Client: What surface of the target, a bacterial transcriptional regulator, does this antibody Fv cover?

Consultant: A mostly helical face, with an aromatic patch bordered by charged side chains and a short loop. The structures and outcomes we discuss come from a structural model, so they are plausible but untested predictions.

Client: The target is: MDATHRRFASECFNAAWDLLAKRDRTPEEVDEMIDLAHASRWHWTQTKECTPSNLAVGAWQLSRVYAVAGRQDDALHHGQVSLRLCRDNDLSAFHEGYAYEALARAASDPDRGRYLAIAHDLASRVEDEESREALLADLATV

The starting Fv is: VH: EVQLVESGGGLVQPGGSLRLSCAASGFTSGYSVMNWVRQAPGKGLEWVGFIFIFIDFVTTEYSTSVKGRFTISRDNSKNTLYLQMNSLRAEDTAVYYCARREPPSLETFWGQGTLVTVSS VL: DIQMTQSPSSLSASVGDRVTITCRASSSKRFLHWYQQKPGKAPKLLIYDKSTLQSGVPSRFSGSGSGTDYTLTISSLQPEDFATYYCQQTYNMRKTFGQGTKLEIK

A model of the two together, with the target as the first chain:
């Protein structure tokens, strides 16, 4: 049972990612993308080995799928959930940087600019060069 | 410039083991799916498996032909992808490519391939 | 299991010809891509997500299709187009290749 939840948590996350990569999505694909991101998070909550990082990354994905769907309030909500998980559990600057990337992508100015500035500052604190470059590349698309 | 370089191929007996490496450089995307794809001599392309890493989220999947025998891993400190191949069979003889796909760009980058020969 | 069937398995054509290669999937899933491979070389992505040309790919290549049936069309063959072509479908990040279509000069 636990291994099945872990498996579906990963599979749903990956399937949502496939839909995020599309340039054009049908309304049905948008609905499926949102369903998959929620299912991934729910399956994580049923897994004994779930970590705060799993939940923070899941909330990040939820924020991104809602932003892509044009549902700003939901995107902001899940970005805030990701950020809260990062802070409450002392997750890395890399995790917190992505929480702010999600918030910036979801927000309107002036909050967008403020979140971008914070995300760039957090990126400068990521010691691993590959991780830092990954976050910077994503920020460039906001 | 983006480069993928495979290494570690060679001749091995059935039942043996071999580890392939794929060194990556020049990538700037925050998202990537790293794949192994193989091609038996004179045959078509066959997907072997993937690894996906985002932050500390890691997932792997394998084709049914290799699941349980092959393991994909990555050395984060060296930006190197590995394919550990165990219990090798004659049908595993192929050129093995590593490939990287970077959403949303969807560009696929391929290495030159490394030959694995499994024979007595 | 997703199965990909390409047709034809091989094809002879002349420079300037219009050719069509087809790919049928056992089920309608996420992404279909087309690759070109020349002997001794790694595959090269031509078309992704059914119909979008990869950067640097000539406009004589086009892709179309819906559901389970897809086509790659080359409107006017050039000498450099003689190669093997593969369709590839992605579902849940898992990949399946068609068996390939070898395009040879007549």
């Amino acid at each position: 049972m636990d291994a099945t939840h872990r498996r579906f948590a990963s599979e749903c996350f990956n399937a949502a990612w496939d839909l995020l990569a599309k340039r054009d999505r049908t309304p049905e694909e948008v609905d499926e993308m949102i369903d998959l991101a929620h299912a991934s998070r729910w399956h994580w909550t049923q897994t004994k080995e779930c970590t705060p990082s799993n939940l923070a990354v899941g909330a990040w994905q939820l924020s991104r799928v809602y932003a892509v769907a044009g549902r700003q309030d939901d995107a902001l909500h899940h970005g805030q959930v990701s950020l809260r998980l990062c802070r409450d559990n002392d997750l890395s600057a890399f995790h917190e940087g992505y929480a702010y990337e999600a918030l910036a992508r979801a927000a309107s100015d002036p909050d967008r600019g403020r979140y971008l500035a914070i995300a760039h500052d957090l990126a400068s604190r990521v010691e691993d060069e590959e991780s830092r470059e990954a976050l910077l590349a994503d920020l460039a698309t906001v | 410039e983006v480069q993928l370089v495979e290494s570690g191929g060679g001749l091995v007996q059935p039942g043996g083991s071999l580890r392939l490496s794929c060194a990556a450089s020049g990538f700037t995307s925050g998202y990537s799916v790293m794949n192994w794809v193989r091609q038996a001599p004179g045959k078509g392309l066959e997907w072997v498996g993937f690894i996906f890493i985002f932050i500390d989220f890691v997932t792997t999947e394998y084709s049914t032909s290799v699941k349980g025998r092959f393991t994909i891993s990555r050395d984060n400190s060296k930006n190197t992808l590995y394919l550990q191949m165990n219990s090798l069979r004659a049908e595993d003889t192929a050129v093995y490519y590593c490939a990287r796909r970077e959403p949303p760009s969807l560009e696929t980058f391929w290495g030159q391939g490394t030959l694995v020969t499994v024979s007595s | 299991d997703i199965q990909m069937t390409q047709s034809p398995s091989s094809l002879s054509a002349s420079v300037g010809d219009r050719v069509t290669i087809t790919c049928r999937a056992s089920s309608s899933k996420r992404f279909l891509h087309w690759y070109q491979q020349k002997p001794g070389k790694a595959p090269k992505l031509l078309i992704y997500d059914k119909s979008t040309l990869q950067s640097g790919v000539p406009s004589r290549f086009s892709g179309s299709g819906s559901g389970t049936d897809y086509t790659l069309t080359i409107s006017s063959l050039q000498p450099e187009d003689f190669a093997t072509y593969y369709c590839q479908q992605t579902y849940n990040m898992r990949k399946t290749f068609g068996q390939g279509t070898k395009l040879e000069i007549k």

Consultant: Numbering runs sequentially along each chain, and residues without a heavy-chain or light-chain label are the target's. Each step is compared with the template, the best design so far.

Client: The first step is heavy-chain S29Q and F54S. The serine, in CDR-H1, grazes A134 and A137; the CDR-H2 phenylalanine lies against W17, V57, W60 and Y98. How does the variant rank?

Consultant: Below the template in predicted binding. The Fv sits differently, with the glutamine brushing F13 and N14 and the new serine hydrogen bonding to D138. Losing a ring from that hydrophobic patch probably costs more than the bond repays. Neither edit stays.

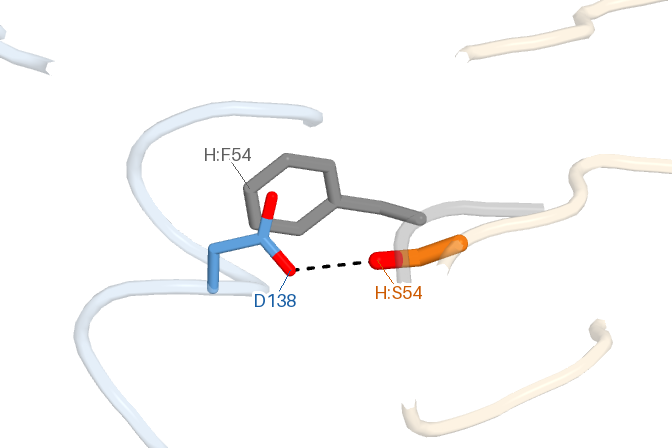
Heavy-chain F54S near D138, with the old binder overlaid on the new pose, the old side chain gray, the new orange and the target blue. Each close-up shows one of several predicted models, with close polar atoms joined by dashes; some don't hold up in repeat predictions, and the text doesn't count them.

Client: Take light-chain R30K and T90R. The CDR-L1 arginine touches L19 and pairs with E32, while the CDR-L3 threonine skims D18. Does binding drop?

Consultant: Yes, it is predicted to drop. The pose shifts: the lysine finds no lasting partner, the new arginine pairs with E130, and light-chain N92 leaves A15. The new salt bridge may come at the expense of the original fit. The template stands.

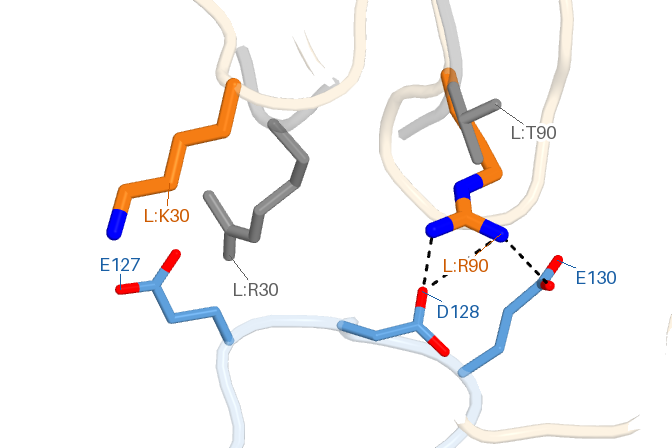
Light-chain R30K and T90R with E127, D128 and E130, the old binder overlaid on the new pose.

Client: Heavy-chain T59Y alters a CDR-H2 hydrogen bond donor to N14. Light-chain N92Y alters a CDR-L3 residue that touches A15 and bonds to D18 through its backbone. Briefly, the effect on binding?

Consultant: They greatly impair it in the model, which finds no reliable placement. Two bulky rings may not fit so close to this helix. Both are discarded.

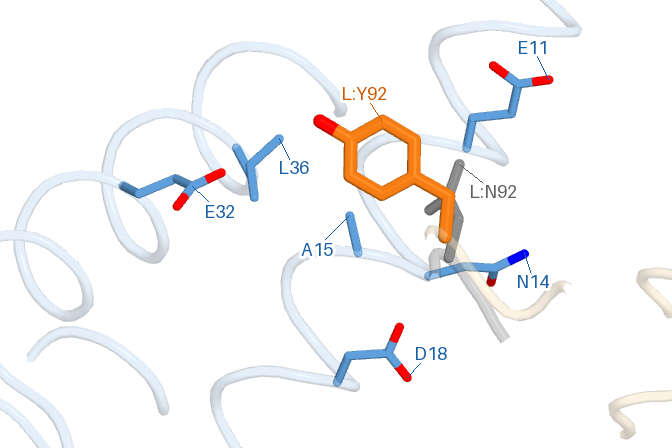
Light-chain N92Y overlaid on the earlier pose, near N14, A15 and D18.

Client: Might heavy-chain T28W with light-chain T90I make a weaker binder? The first threonine, in CDR-H1, just reaches E133 and A137, and the second D18.

Consultant: Yes, a much weaker one, by prediction. The tryptophan rests on A137 and the isoleucine still skims D18, but heavy-chain F57 loses W44, heavy-chain T59 loses N14 and light-chain N92 loses A15. Bulk at the rim seems to unsettle the center, so we keep neither.

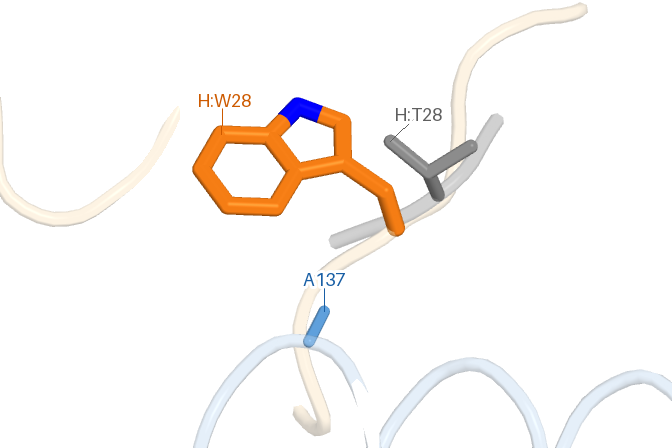
Heavy-chain T28W beside A137.

Client: Does binding survive heavy-chain F57W and light-chain N92A? The CDR-H2 phenylalanine contacts S10, F13 and W44; the asparagine contacts A15 and D18.

Consultant: Yes, and predicted binding improves greatly. The tryptophan meets F13, W44 and V57. The alanine keeps the backbone bond to D18 and nestles against E11, N14 and A15, while light-chain Y91 also reaches A15. A broader ring and a smaller side chain may each allow a closer fit, though their shares cannot be separated. Both enter the template.

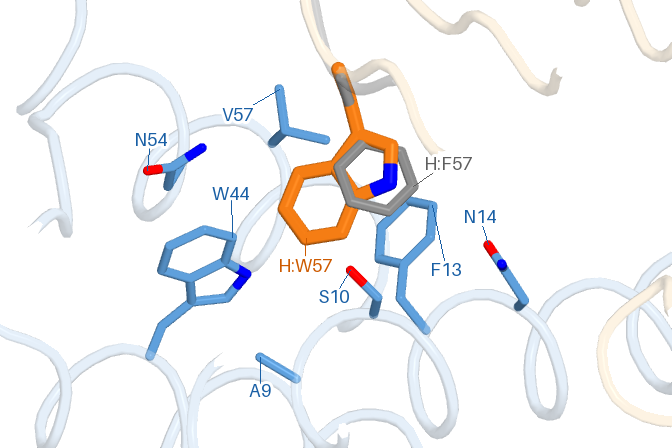
Heavy-chain F57W among F13, W44 and V57.

Client: Now light-chain F31H and D49S. The CDR-L1 ring lies on D18 and K22, and the CDR-L2 aspartate forms a salt bridge with K22. A weaker or stronger partner?

Consultant: Far weaker, the model suggests, with no dependable pose. Changing both partners of K22 at once may loosen this edge. The template is unchanged.

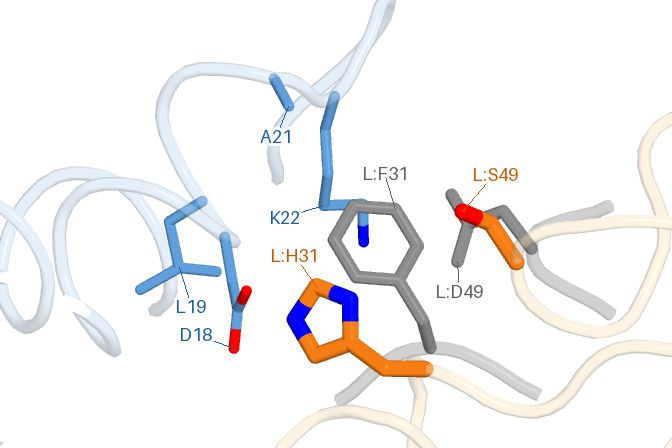
Light-chain F31H and D49S overlaid on the earlier pose, near D18 and K22.

Client: Where do heavy-chain S29I and W57I rank? The serine grazes A134 and A137; the tryptophan covers F13, W44 and V57.

Consultant: Far below the template in predicted binding, and without a convincing pose. A branched side chain probably cannot replace a flat ring against F13 and W44, though the other edit may contribute. Neither is retained.

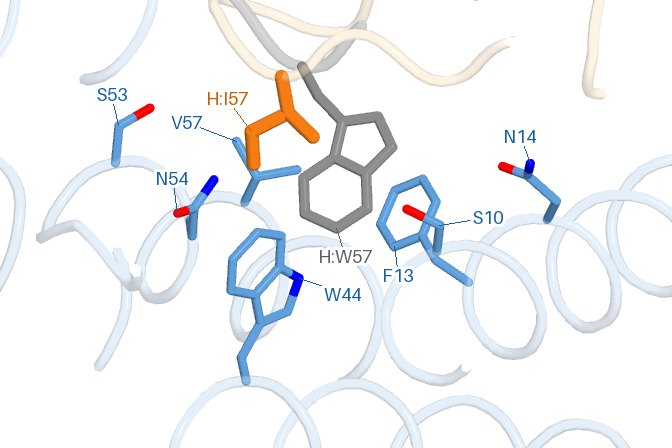
Heavy-chain W57I overlaid on the earlier pose, near F13, W44 and V57.

Client: Judge light-chain T90P and Y91A, in CDR-L3. The threonine skims D18 and the tyrosine leans on A15. Does binding fall?

Consultant: Yes, the predicted fall is steep, and the placement becomes uncertain. Proline may distort the loop whose backbone binds D18, while alanine removes a ring beside A15. We keep the template.

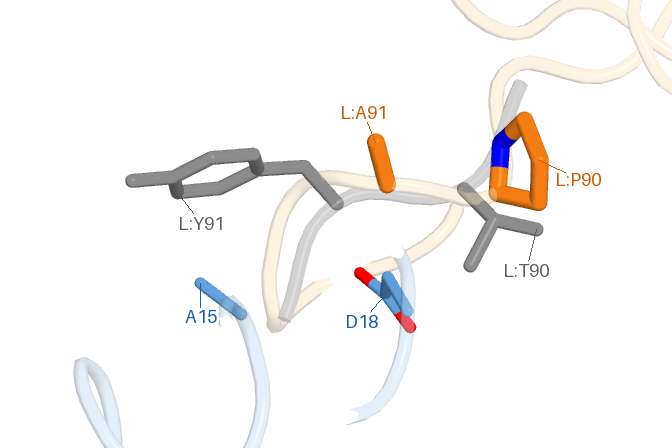
Light-chain T90P and Y91A overlaid on the earlier pose, near A15 and D18.

Client: Heavy-chain Y31W, in CDR-H1, and F52L, in CDR-H2, replace two rings resting on W17. What happens to binding?

Consultant: It suffers badly in the model. The tryptophan touches W17 and W60, but the leucine meets F13 instead of W17 and the pose shifts. Heavy-chain D56 loses its bond to H95, light-chain Y91 leaves A15 and light-chain A92 leaves N14. Shape around W17 seems to matter beyond hydrophobicity. Both edits are dropped.

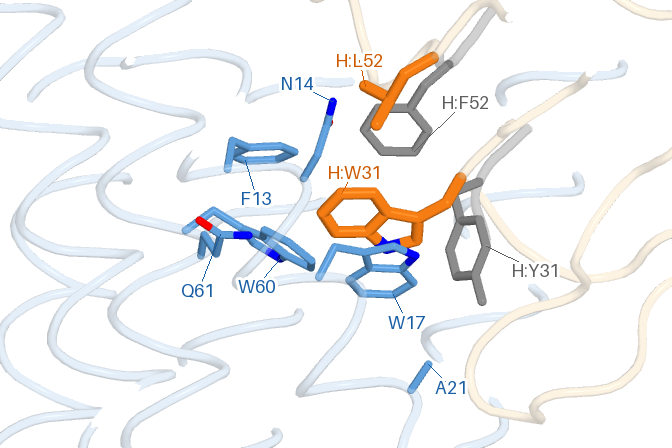
Heavy-chain Y31W and F52L near F13, W17 and W60.

Client: Would heavy-chain F54L with light-chain Y48R weaken the binder? The phenylalanine sits on W17, V57, W60 and Y98, and the framework tyrosine brushes R23.

Consultant: Yes, greatly, by prediction, and no trustworthy pose emerges. Leucine may underfill the aromatic patch, and arginine could repel R23. Neither goes forward.

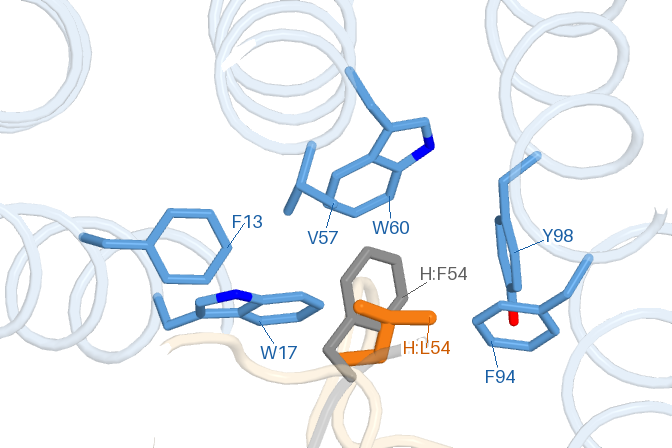
Heavy-chain F54L among W17, V57, W60 and Y98.

Client: Does binding remain intact with heavy-chain R101V and L106S, in CDR-H3? The arginine only grazes A21, and the leucine has no consistent contact.

Consultant: Yes, and it is expected to improve. Neither new residue holds the target steadily. Elsewhere, heavy-chain G30 gains a backbone bond to D138 and heavy-chain Y31 engages W60 and R64, while heavy-chain F54 leaves W17. The benefit looks indirect, perhaps from neighboring loops resettling. Both join the template.

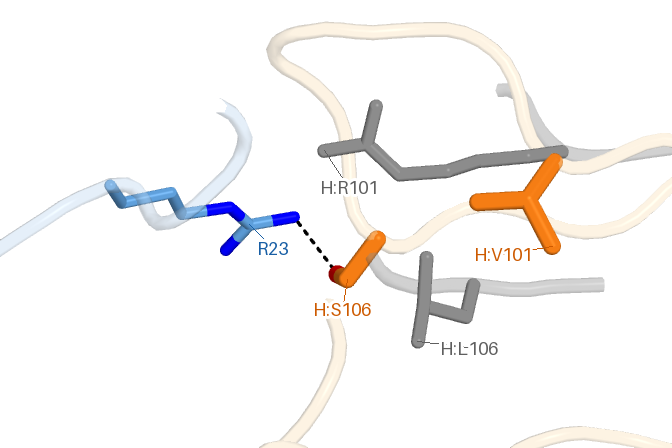
Heavy-chain R101V and L106S with R23, the old binder overlaid on the new pose.

Client: Next come heavy-chain Y31P and light-chain Y91W. The first tyrosine contacts W17, W60, Y98 and D138 and hydrogen bonds to R64 and E101; the second touches A15. Stronger or weaker?

Consultant: Much weaker, it appears from the model, with no settled pose. Proline offers neither the aromatic face nor the hydroxyl, which probably matters, and tryptophan may crowd A15. The template stays.

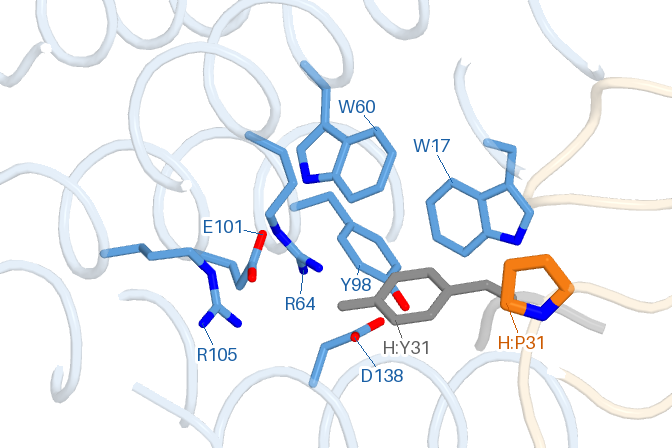
Heavy-chain Y31P among W17, W60, R64, Y98, E101 and D138.

Client: How do heavy-chain F50R and S106A rank? The CDR-H2 phenylalanine just touches N14, and the serine has no regular partner.

Consultant: Far below the template, as predicted binders go. Their own contacts hardly change. Heavy-chain F54 regains W17, heavy-chain R74 pairs with E130 and heavy-chain P104 meets A21, but heavy-chain G30 loses D138 and heavy-chain Y31 loses its bonds to R64 and E101. Perhaps a charge in place of a supporting ring displaces CDR-H1. Both are set aside.

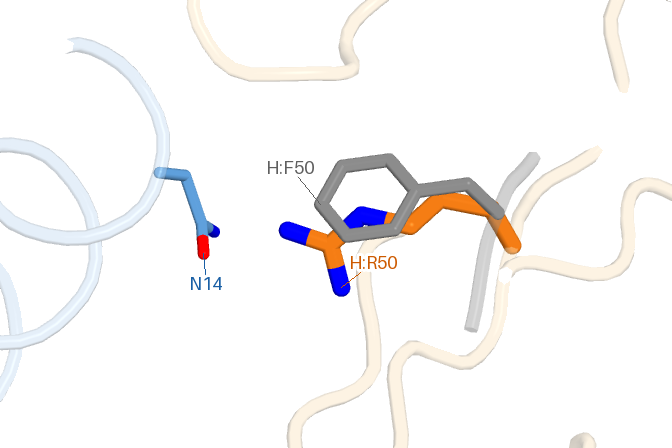
Heavy-chain F50R beside N14.

Client: Consider heavy-chain W57Y and light-chain F31V. The tryptophan now lies against S10 and W44, and the phenylalanine against D18. Does binding drop?

Consultant: No, it is predicted to climb. The tyrosine contacts F13 and W44 and hydrogen bonds to N14, while the valine rests on K22. Heavy-chain S105 and light-chain Y48 gain hydrogen bonds with R23, though heavy-chain T59 loses one to S10. Tyrosine plausibly suits a site both aromatic and polar, and valine may let the target's loop approach. The template takes both.

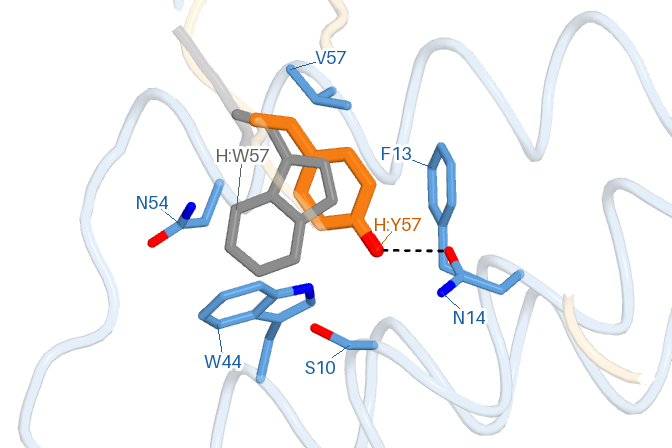
Heavy-chain W57Y near F13, N14 and W44.

Client: Heavy-chain S105G changes a CDR-H3 residue whose backbone bonds to R23, and light-chain D49N changes the salt-bridge partner of K22. And binding?

Consultant: Essentially no predicted effect. The glycine keeps R23 and adds a backbone bond to A21, as does heavy-chain S106. Heavy-chain V33 reaches W17 and heavy-chain N79 reaches E130, but the asparagine merely brushes K22. Gains may offset the lost salt bridge, and the template stands.

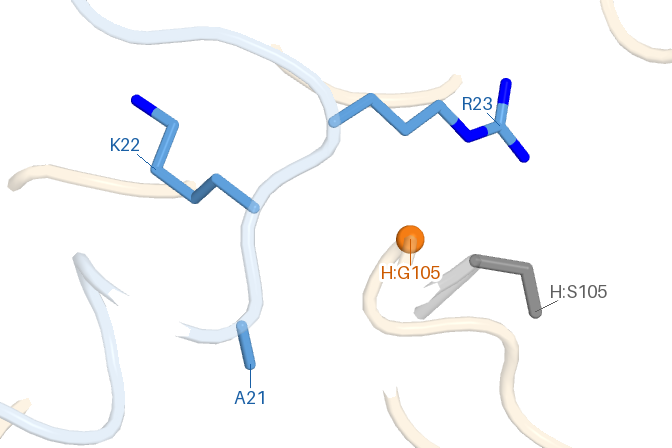
Heavy-chain S105G near A21, K22 and R23.

Client: Which design is best overall?

Consultant: The one with heavy-chain F57Y, R101V and L106S and light-chain F31V and N92A, predicted to bind far better than the start, with a confidently modelled interface.

Its sequence is: VH: EVQLVESGGGLVQPGGSLRLSCAASGFTSGYSVMNWVRQAPGKGLEWVGFIFIFIDYVTTEYSTSVKGRFTISRDNSKNTLYLQMNSLRAEDTAVYYCARVEPPSSETFWGQGTLVTVSS VL: DIQMTQSPSSLSASVGDRVTITCRASSSKRVLHWYQQKPGKAPKLLIYDKSTLQSGVPSRFSGSGSGTDYTLTISSLQPEDFATYYCQQTYAMRKTFGQGTKLEIK

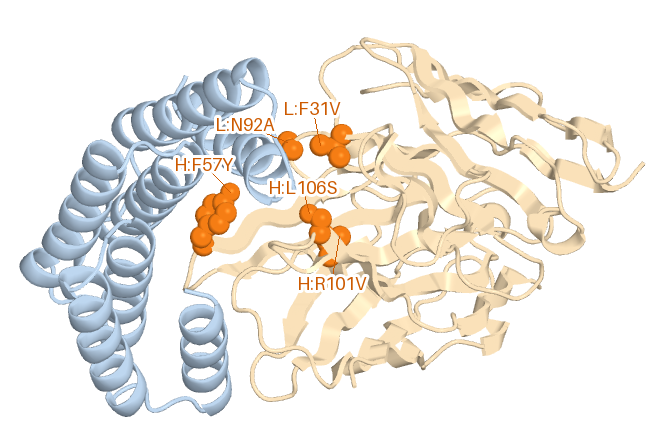
The final complex, with the target pale blue, the binder pale orange and side chains that differ from the start as orange spheres.

Client: What does this target want from a binder?

Consultant: Since edits came in pairs, single-position lessons are inferences. The predictions favor heavy-chain aromatics over the hydrophobic patch: Y31 on W17 and W60, bonding to R64, E101 and R105; F52 on F13 and W17; F54 on V57, W60 and Y98; and a ring at 57, with tyrosine also reaching N14. Heavy-chain I55 covers F94 and H95, and heavy-chain T59 bonds to N14.

On the light chain, they favor Y91 beside A15, a small residue at 92, and backbone bonds from 92 and 93 to D18. Compact side chains suit light-chain 31 and heavy-chain 101 and 106, while the salt bridge to K22 seems negotiable. They argue against replacing the central heavy-chain rings with aliphatic or small residues, adding bulk or proline around light-chain 90 to 92, and putting arginine at heavy-chain 50 or light-chain 48.